The binder covers a mostly helical surface of the target, a TrfB transcriptional repressor protein domain-containing protein from Pseudomonadota. Charged and nonpolar side chains mingle on this surface, and loops near both ends of the target chain border it.

Target sequence: MRSQERYRLTEEEFTTAASTMPRVAKRNVELAREVLVNGKGLSEVGREYGVARQSVQHYRDKVYSAYLMKVMVPPSWVKQTVYAPKEMLDDFLDEVEQERVRYFSEPRD

The starting design, a minibinder of 83 residues: SEKKRRLIEALRKVLHNRDFDAVREEAKEVLRQLMEEMPEFRDELQNLYDELEGAEGGSREEKRLARMKLLAILVQLRRAAAQ

Predicted structure:
């Protein structure tokens, strides 16, 4: 059987990402789950749920972006909210991204 | 699968370069070749290729997001290649 790999998350990755989005209705979270965890196509999910393909894509992208921003984080990192000059924040965030790349780009057993 | 592994490593090296603007065209070429080697990821790779094409001259925030997306696809490609 030939199946096309898509943006895929494990159930654990999905659940963690979705938990950061309490304002998204449960039905719309399930659209994203059907695609990201269960591997269904956008049009297939749209037909099953009676919604436009574009709505399915929207919520898939929303959850996947939450995964990238809020879940794909090394285990020792902490969240902190600060006010600071924009250029200082941009320099810091560039360094943070370099460390994220270092952590996740290396093979692990 | 040797070419696949080399392309995945090339993507990793592009990601490690702090000067993302300097490697943007190399990244796009690696993505293009990965589309041929891993057609199951073609749609995702094409979307990212188009985003890199359209983000030329983008803000620092836009460039960080692009790097995060490249990092995520690298993880997914390795996951797929290990099977």
């Amino acid at each position: 059987m030939r199946s096309q790999e898509r943006y895929r998350l494990t159930e654990e990755e999905f659940t963690t990402a979705a938990s950061t989005m309490p304002r998204v209705a449960k039905r719309n979270v399930e659209l994203a789950r059907e695609v990201l965890v269960n591997g269904k196509g956008l049009s297939e999910v749209g037909r099953e749920y009676g919604v436009a393909r574009q709505s399915v894509q929207h919520y898939r992208d929303k959850v996947y972006s939450a995964y990238l921003m809020k879940v794909m984080v090394p285990p020792s990192w902490v969240k902190q909210t600060v006010y600071a000059p924009k250029e200082m924040l941009d320099d810091f965030l560039d360094e943070v991204e370099q460390e994220r790349v270092r952590y996740f780009s290396e093979p692990r057993d | 699968s040797e070419k696949k592994r080399r392309l995945i490593e090339a993507l990793r090296k592009v990601l490690h370069n702090r000067d993302f603007d300097a490697v943007r065209e190399e990244a796009k070429e690696v993505l293009r070749q990965l589309m041929e080697e891993m057609p199951e990821f073609r749609d995702e790779l094409q979307n990212l290729y188009d985003e890199l094409e359209g983000a030329e001259g983008g803000s620092r925030e836009e460039k960080r997001l692009a790097r995060m997306k490249l990092l995520a696809i690298l993880v997914q490609l390795r996951r797929a290649a290990a099977q």

All structures and outcomes here are computed rather than measured, with each predicted complex scored at its interface. Every variant is made from and compared with the parent sequence, meaning the best design so far. Replacements always refer to the binder.

## Positions 18 and 69

How does Arg18His/Lys69Val compare with the starting design?

It is inferior by the score. In a binder loop, Arg18 forms a salt bridge with target Glu95 and lies against target Gln98; histidine gives up the bridge and hydrogen-bonds to Gln98. Binder His16 and Arg67 lose their own hydrogen bonds to that glutamine. Position 69, on helix 4, only grazes target Leu68 either way. The pairing leaves the responsible replacement unclear.

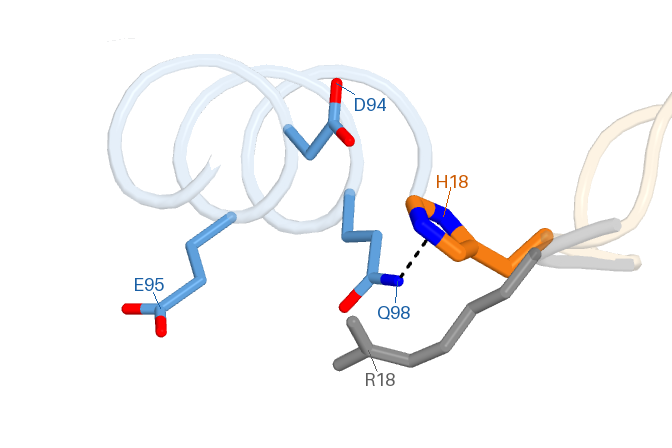
Arg18His near target Asp94, Glu95 and Gln98, with the old side chain gray, the new one orange and target residues blue. The close-ups each come from a single predicted structure, whose polar contacts are dashed; the description keeps to bonds found in a majority of the models.

## Positions 15 and 40

What comes of Leu15Val/Glu40His?

The score is about level. The shorter valine on helix 1 still reaches target Val101, and loop residue His40 rests on target Glu5 as the glutamate does. Binder His16 slips off Val101 while binder Arg67 gains a salt bridge with target Glu97, changes that may offset each other.

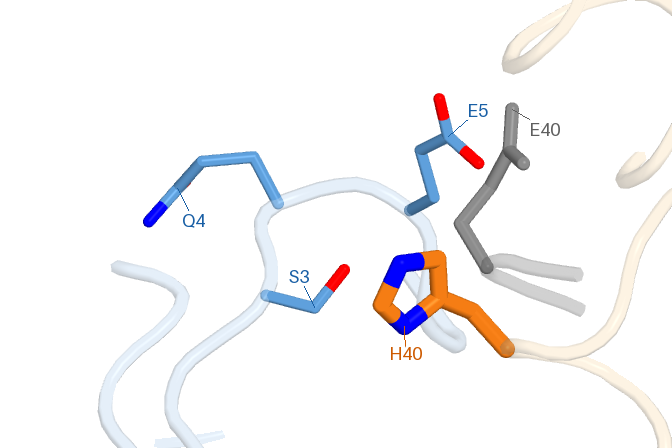
Glu40His beside target Ser3, Gln4 and Glu5.

## Positions 47 and 77

Does Asn47Asp/Leu77Val make a difference?

By the score, the two designs are comparable. Position 47 on helix 3 merely brushes target Tyr7, charged or not, and position 77 on helix 4 has no lasting target contact. Binder Gln76 switches its hydrogen bond from the target's Arg8 backbone to its Tyr64.

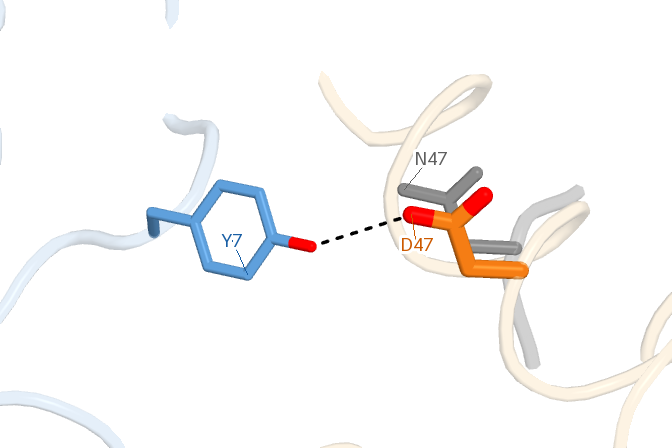
Asn47Asp near target Tyr7.

## Position 72

What happens with Ala72Gly?

This variant is superior by the score and becomes the parent sequence. The helix 4 alanine presses on target Leu68, whereas glycine only skims target Tyr64, Leu68 and Met72. Glycine usually costs helix stability, and no firm contact is gained, but removing the methyl group may let the helix settle more comfortably against the target.

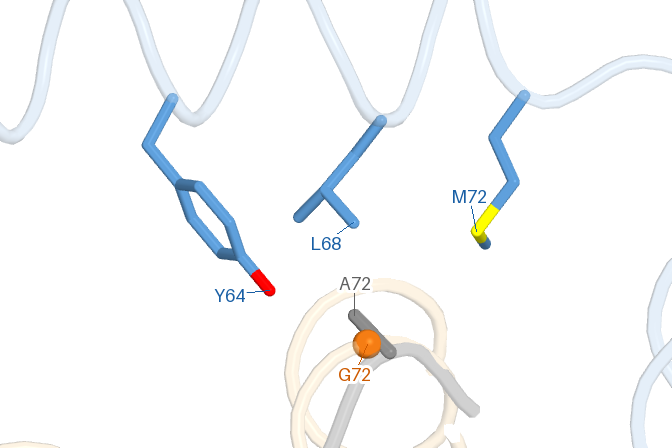
Ala72Gly facing target Tyr64, Leu68 and Met72.

## Positions 15 and 41

How does Leu15Phe/Phe41Asn fare?

The score rates it inferior. Phe15 still meets target Val101, but its helix 1 neighbors suffer: Arg12 loses a salt bridge to target Glu106, and His16 a hydrogen bond to target Ser105. In the binder loop, Phe41 lies on target Glu5 and Arg6, while asparagine touches target Tyr7 instead. Crowding at 15 or the missing ring at 41 could be responsible.

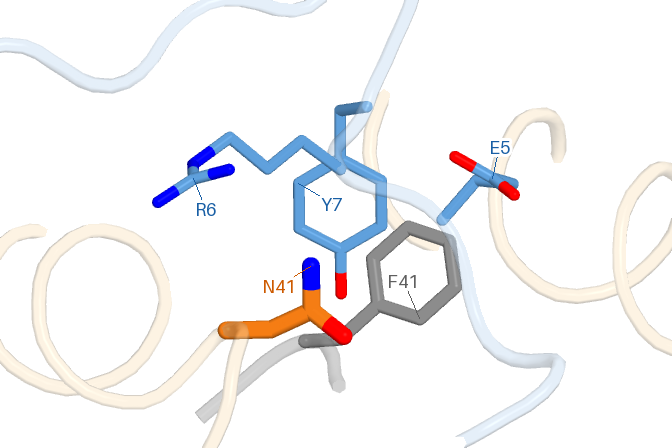
Phe41Asn by target Glu5, Arg6 and Tyr7.

## Position 44

What is the effect of Glu44Asp?

The score hardly moves. On helix 3, glutamate contacts target Arg6 and Tyr7 and hydrogen-bonds to the latter's backbone. The shorter aspartate keeps only its packing against Tyr7 but finds a salt bridge with target Arg60, apparently an even trade.

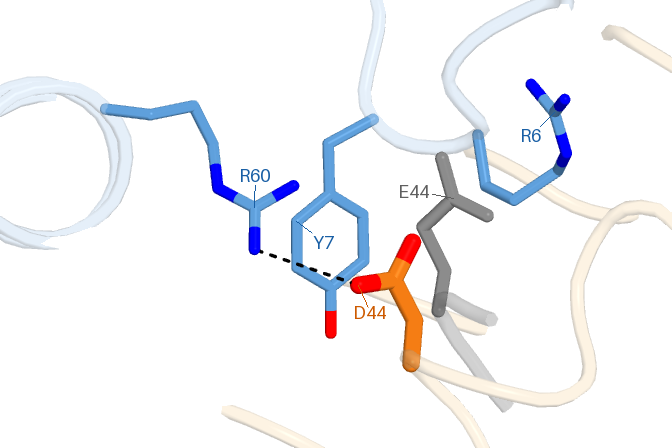
Glu44Asp among target Arg6, Tyr7 and Arg60.

## Position 64

Where does Arg64Met stand against the parent sequence?

It proves inferior by the score. From helix 4, arginine forms salt bridges with target Asp90 and Asp94 and lies along target Leu93 and Glu97. Methionine contacts target Met69 and Glu97 but has no charge to offer the aspartates. New packing elsewhere on the helix does not appear to repay that loss.

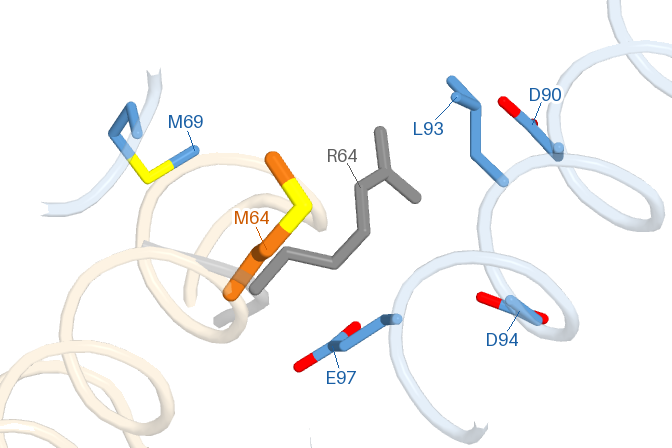
Arg64Met with target Met69, Asp90, Leu93, Asp94 and Glu97.

## Position 40

Does Glu40Ser change the picture?

The variant is on a par with the parent sequence. There, Glu40 only brushes target Ser3 and Arg6; serine nestles against target Glu5 and hydrogen-bonds to its backbone. Binder Glu44 meanwhile loses touch with Arg6. An extra bond at this exposed edge seems to be worth little.

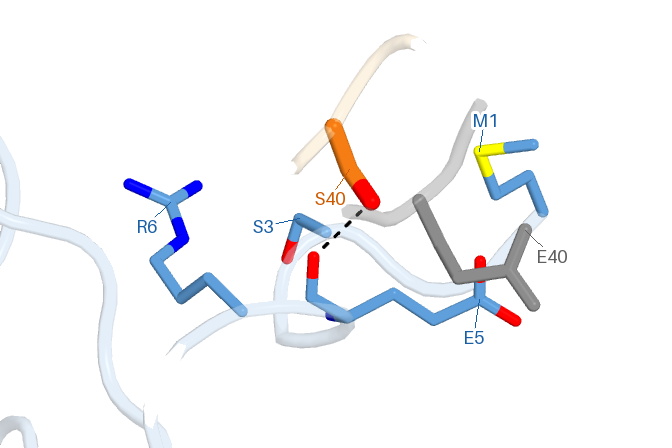
Glu40Ser near target Met1, Ser3, Glu5 and Arg6.

## Positions 40 and 64

What does Glu40His/Arg64Trp do?

By the score, the result is inferior. His40 rests on target Glu5, while Trp64 keeps contact with target Glu97 but abandons the salt bridges to target Asp90 and Asp94. Since His40 also appears in an earlier variant that scores level, the likelier cause is tryptophan, whose bulk cannot supply the missing charge.

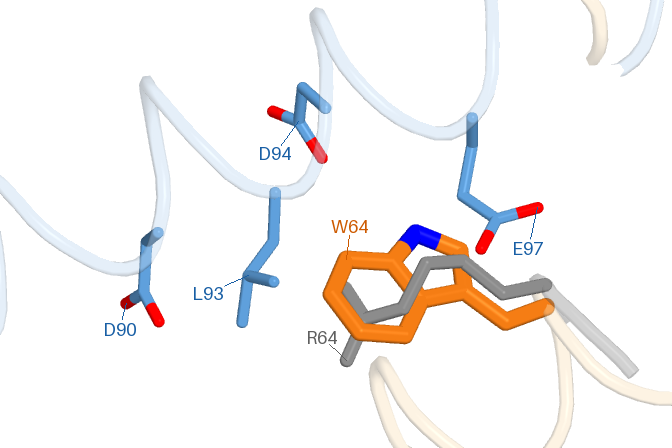
Arg64Trp opposite target Asp90, Leu93, Asp94 and Glu97.

## Position 76

How does the design respond to Gln76Lys?

It becomes inferior by the score. The helix 4 glutamine touches target Tyr7 and hydrogen-bonds to the backbone of target Arg8; lysine lies against target Tyr64 instead. Binder Arg79 also loses its bond to that backbone, and binder Arg12 its bridge to target Glu106. Added positive charge may sit poorly near the target's arginine-rich N-terminal loop.

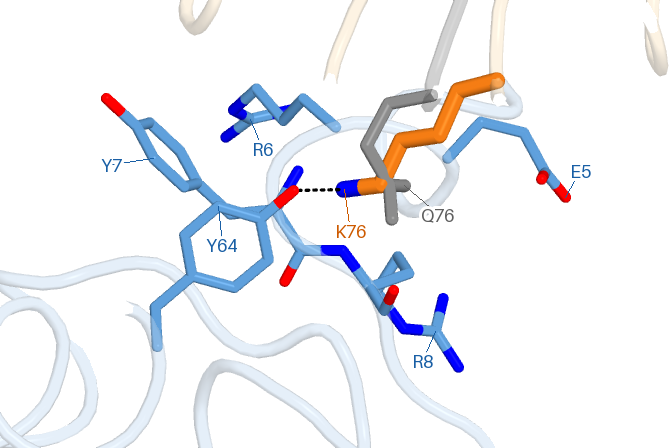
Gln76Lys near target Glu5, Arg6, Tyr7, Arg8 and Tyr64.

## Positions 41 and 71

What follows from Phe41Glu/Leu71Phe?

This variant is far inferior by the score. Leu71 on helix 4 fits among target Met72, Arg100, Val101, Phe104 and Ser105, and phenylalanine keeps all but Ser105. Glu41 leaves target Glu5 and Arg6 for target Ser3. A rigid ring may fit poorly at 71, but both variants that remove Phe41 fall behind, so the blame cannot be assigned.

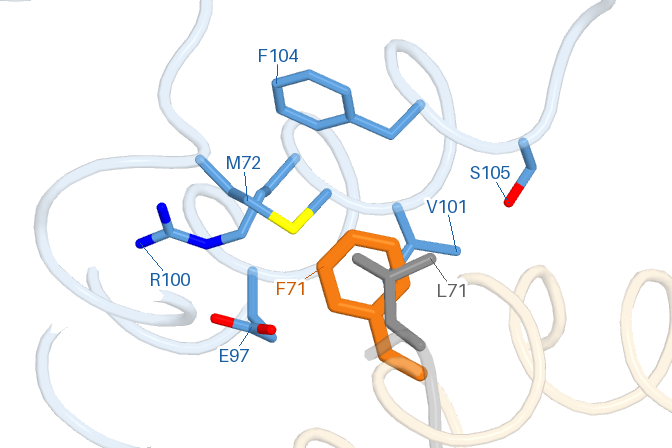
Leu71Phe amid target Met72, Glu97, Arg100, Val101, Phe104 and Ser105.

## Position 64 again

How does Arg64Lys turn out?

Lysine is inferior to arginine by the score. Despite its positive charge, it contacts target Met69 and Glu97 and bridges neither Asp90 nor Asp94. Binder Arg60 also loses its salt bridge to target Asp91. Together with methionine and tryptophan, this suggests that the site needs arginine's reach and broad, hydrogen-bonding guanidinium group.

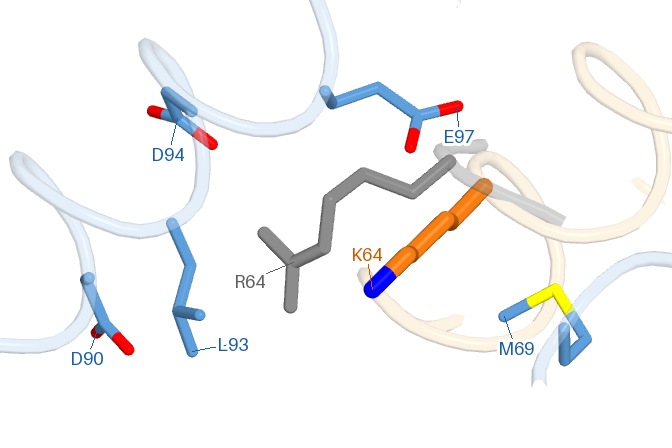
Arg64Lys with target Met69, Asp90, Leu93, Asp94 and Glu97.

## Position 16

What is the outcome of His16Thr?

The score is essentially unchanged. This helix 1 histidine packs against target Val101 and Arg102, hydrogen-bonds to target Ser105, and makes a backbone hydrogen bond with target Gln98. Threonine retains only glancing contacts, and binder Arg12 loses its bridge to target Glu106. The contacts do not explain why this costs so little.

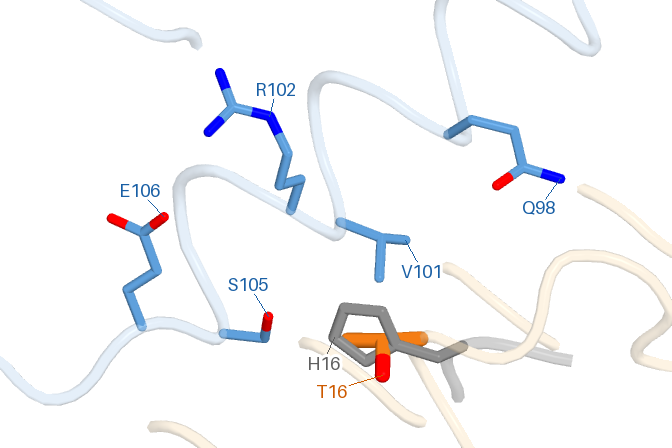
His16Thr beside target Gln98, Val101, Arg102, Ser105 and Glu106.

## Position 18

How does Arg18Met compare?

The score puts it roughly even with the parent sequence. Methionine preserves the packing against target Gln98 and drops the salt bridge to target Glu95. That bridge therefore seems dispensable, and its loss alone is unlikely to explain the Arg18His/Lys69Val result.

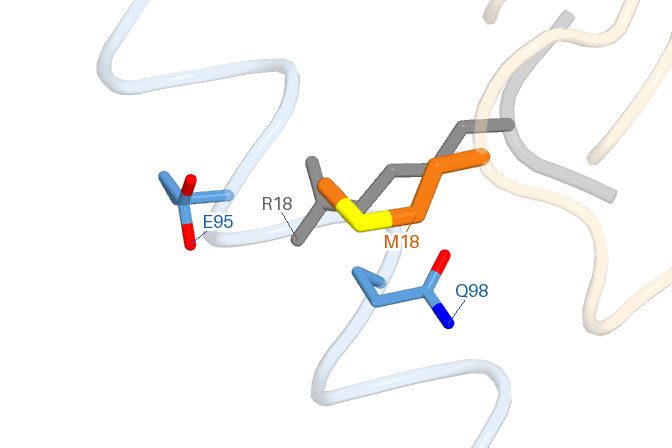
Arg18Met next to target Glu95 and Gln98.

## Position 72 again

What results from Gly72Glu?

An inferior design, by the score. Where glycine makes only light contact, glutamate pushes against target Leu68 and Met72 and gains a salt bridge with target Arg6. However, binder Phe41 loses Arg6, and binder Gln76 loses target Tyr7 and Arg8. With glycine ahead of both alanine and glutamate, this spot probably has little room for a side chain.

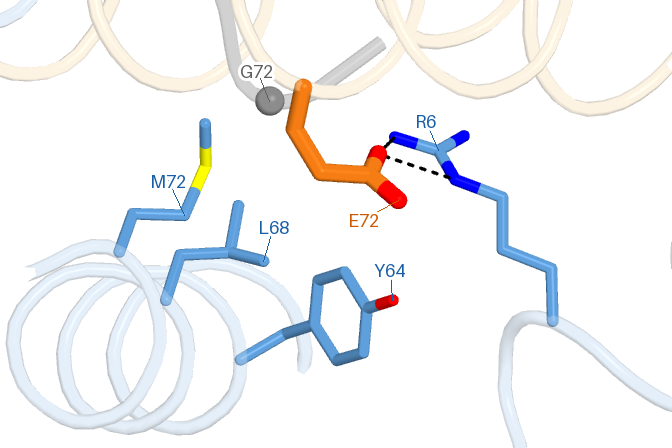
Gly72Glu among target Arg6, Tyr64, Leu68 and Met72.

## Positions 16 and 76

Where does His16Gln/Gln76Lys land?

The score marks the pair as inferior. Gln16 keeps only the backbone hydrogen bond with target Gln98. Lys76 hydrogen-bonds to target Tyr64 and the Arg8 backbone but leaves Tyr7, and binder Arg79 again loses its bond to Arg8. Lysine is the likelier cause, since it is unfavorable alone and position 16 tolerates threonine.

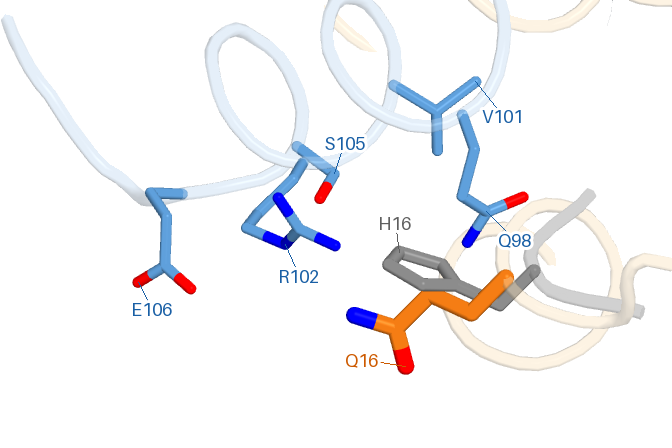
His16Gln beside target Gln98, Val101, Arg102, Ser105 and Glu106.

## Positions 51 and 69

How does Glu51Ser/Lys69Leu perform?

It is superior by the score, and both replacements enter the parent sequence. On helix 3, Glu51 has no stable partner, whereas serine hydrogen-bonds to target Asp61, plausibly also relieving repulsion between acids. Lys69 just brushes target Leu68, while leucine packs against target Asp61 and Ser65. Binder Leu65 and Met68 gain packing too, which seems to outweigh contacts lost by binder Gln76 and Arg79. Neither replacement is tested alone, so the credit belongs to the pair.

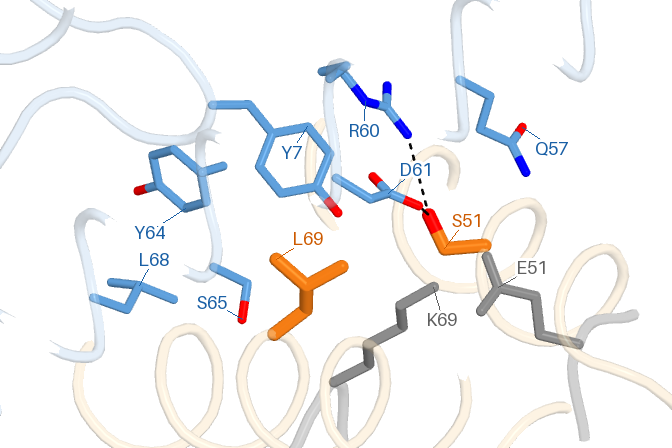
Lys69Leu and Glu51Ser with target Tyr7, Gln57, Arg60, Asp61, Tyr64, Ser65 and Leu68.

## Positions 15 and 65

What does the score make of Leu15Phe/Leu65Pro?

It finds the variant far inferior. Leu65 lies against target Lys62 and Ser65, but proline scarcely reaches the serine. Lacking a backbone NH, proline may distort helix 4, and neighboring Arg64 does lose its bridge to target Asp90. Phe15 stays on target Val101 and again accompanies the loss of binder His16's bond to target Ser105, so it may contribute.

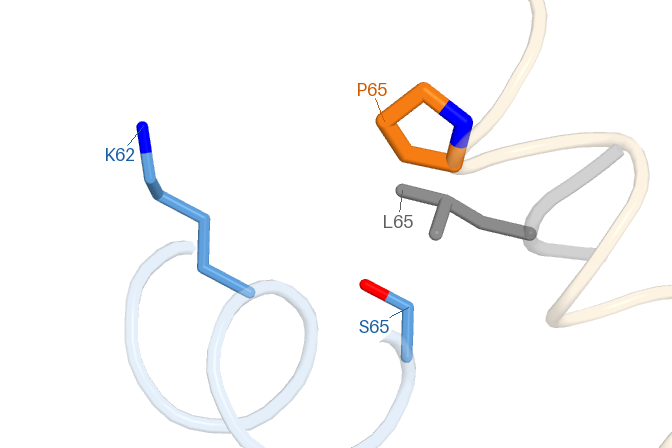
Leu65Pro facing target Lys62 and Ser65.

## Positions 73 and 74

What happens with Ile73Met/Leu74Phe?

By the score this variant is superior, and both helix 4 replacements are kept. Position 73 has no persistent target contact before or after. Phe74 lies on target Ser105 as leucine does, and binder Arg78 gains a hydrogen bond to the backbone of target Glu106. The broader ring may cover this edge better, though the two effects cannot be separated.

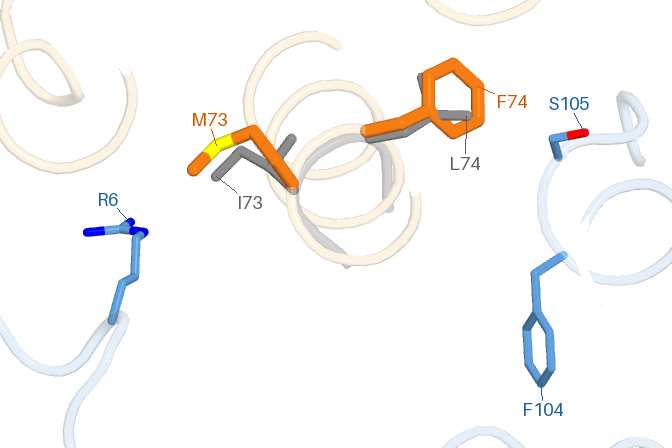
Leu74Phe and Ile73Met with target Arg6, Phe104 and Ser105.

## What the target wants from a binder

The best design overall carries Glu51Ser/Lys69Leu/Ala72Gly/Ile73Met/Leu74Phe. It is far superior to the starting design by the score, and its interface is predicted with confidence.

Final sequence: SEKKRRLIEALRKVLHNRDFDAVREEAKEVLRQLMEEMPEFRDELQNLYDSLEGAEGGSREEKRLARMLLLGMFVQLRRAAAQ

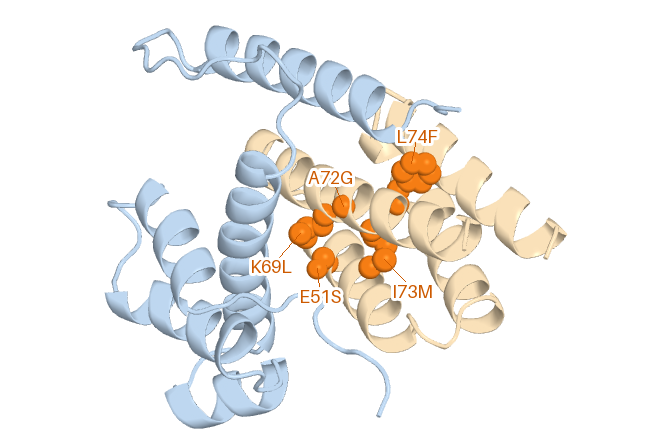
The final complex, with the target pale blue, the binder pale orange and the side chains that differ from the start as orange spheres.

The predictions favor an interface carried by binder helix 4. At one end, Arg64 and the unvaried Arg60 meet the target's acidic Asp90, Asp91 and Asp94, and arginine beats every alternative tried at 64. In the middle, binder Leu65, Met68, Leu69 and Leu71 supply nonpolar packing from target Asp61 through Met72 and across to Val101 and Phe104, with glycine preferred at binder position 72. Farther along, binder Phe74 and Arg78 engage the target around Ser105. The support for a small polar Ser51 and for Leu69, Met73 and Phe74 comes only from paired replacements.

Binder positions 16, 18, 40, 44 and 47 each tolerate some change, and extra polar contacts do not reliably help. The predictions argue against replacing Arg64, or placing glutamate at 72 or lysine at 76. Less certainly, because these changes come in pairs, they favor keeping Phe41, using aliphatic side chains rather than phenylalanine at 15 and 71, and avoiding proline at 65.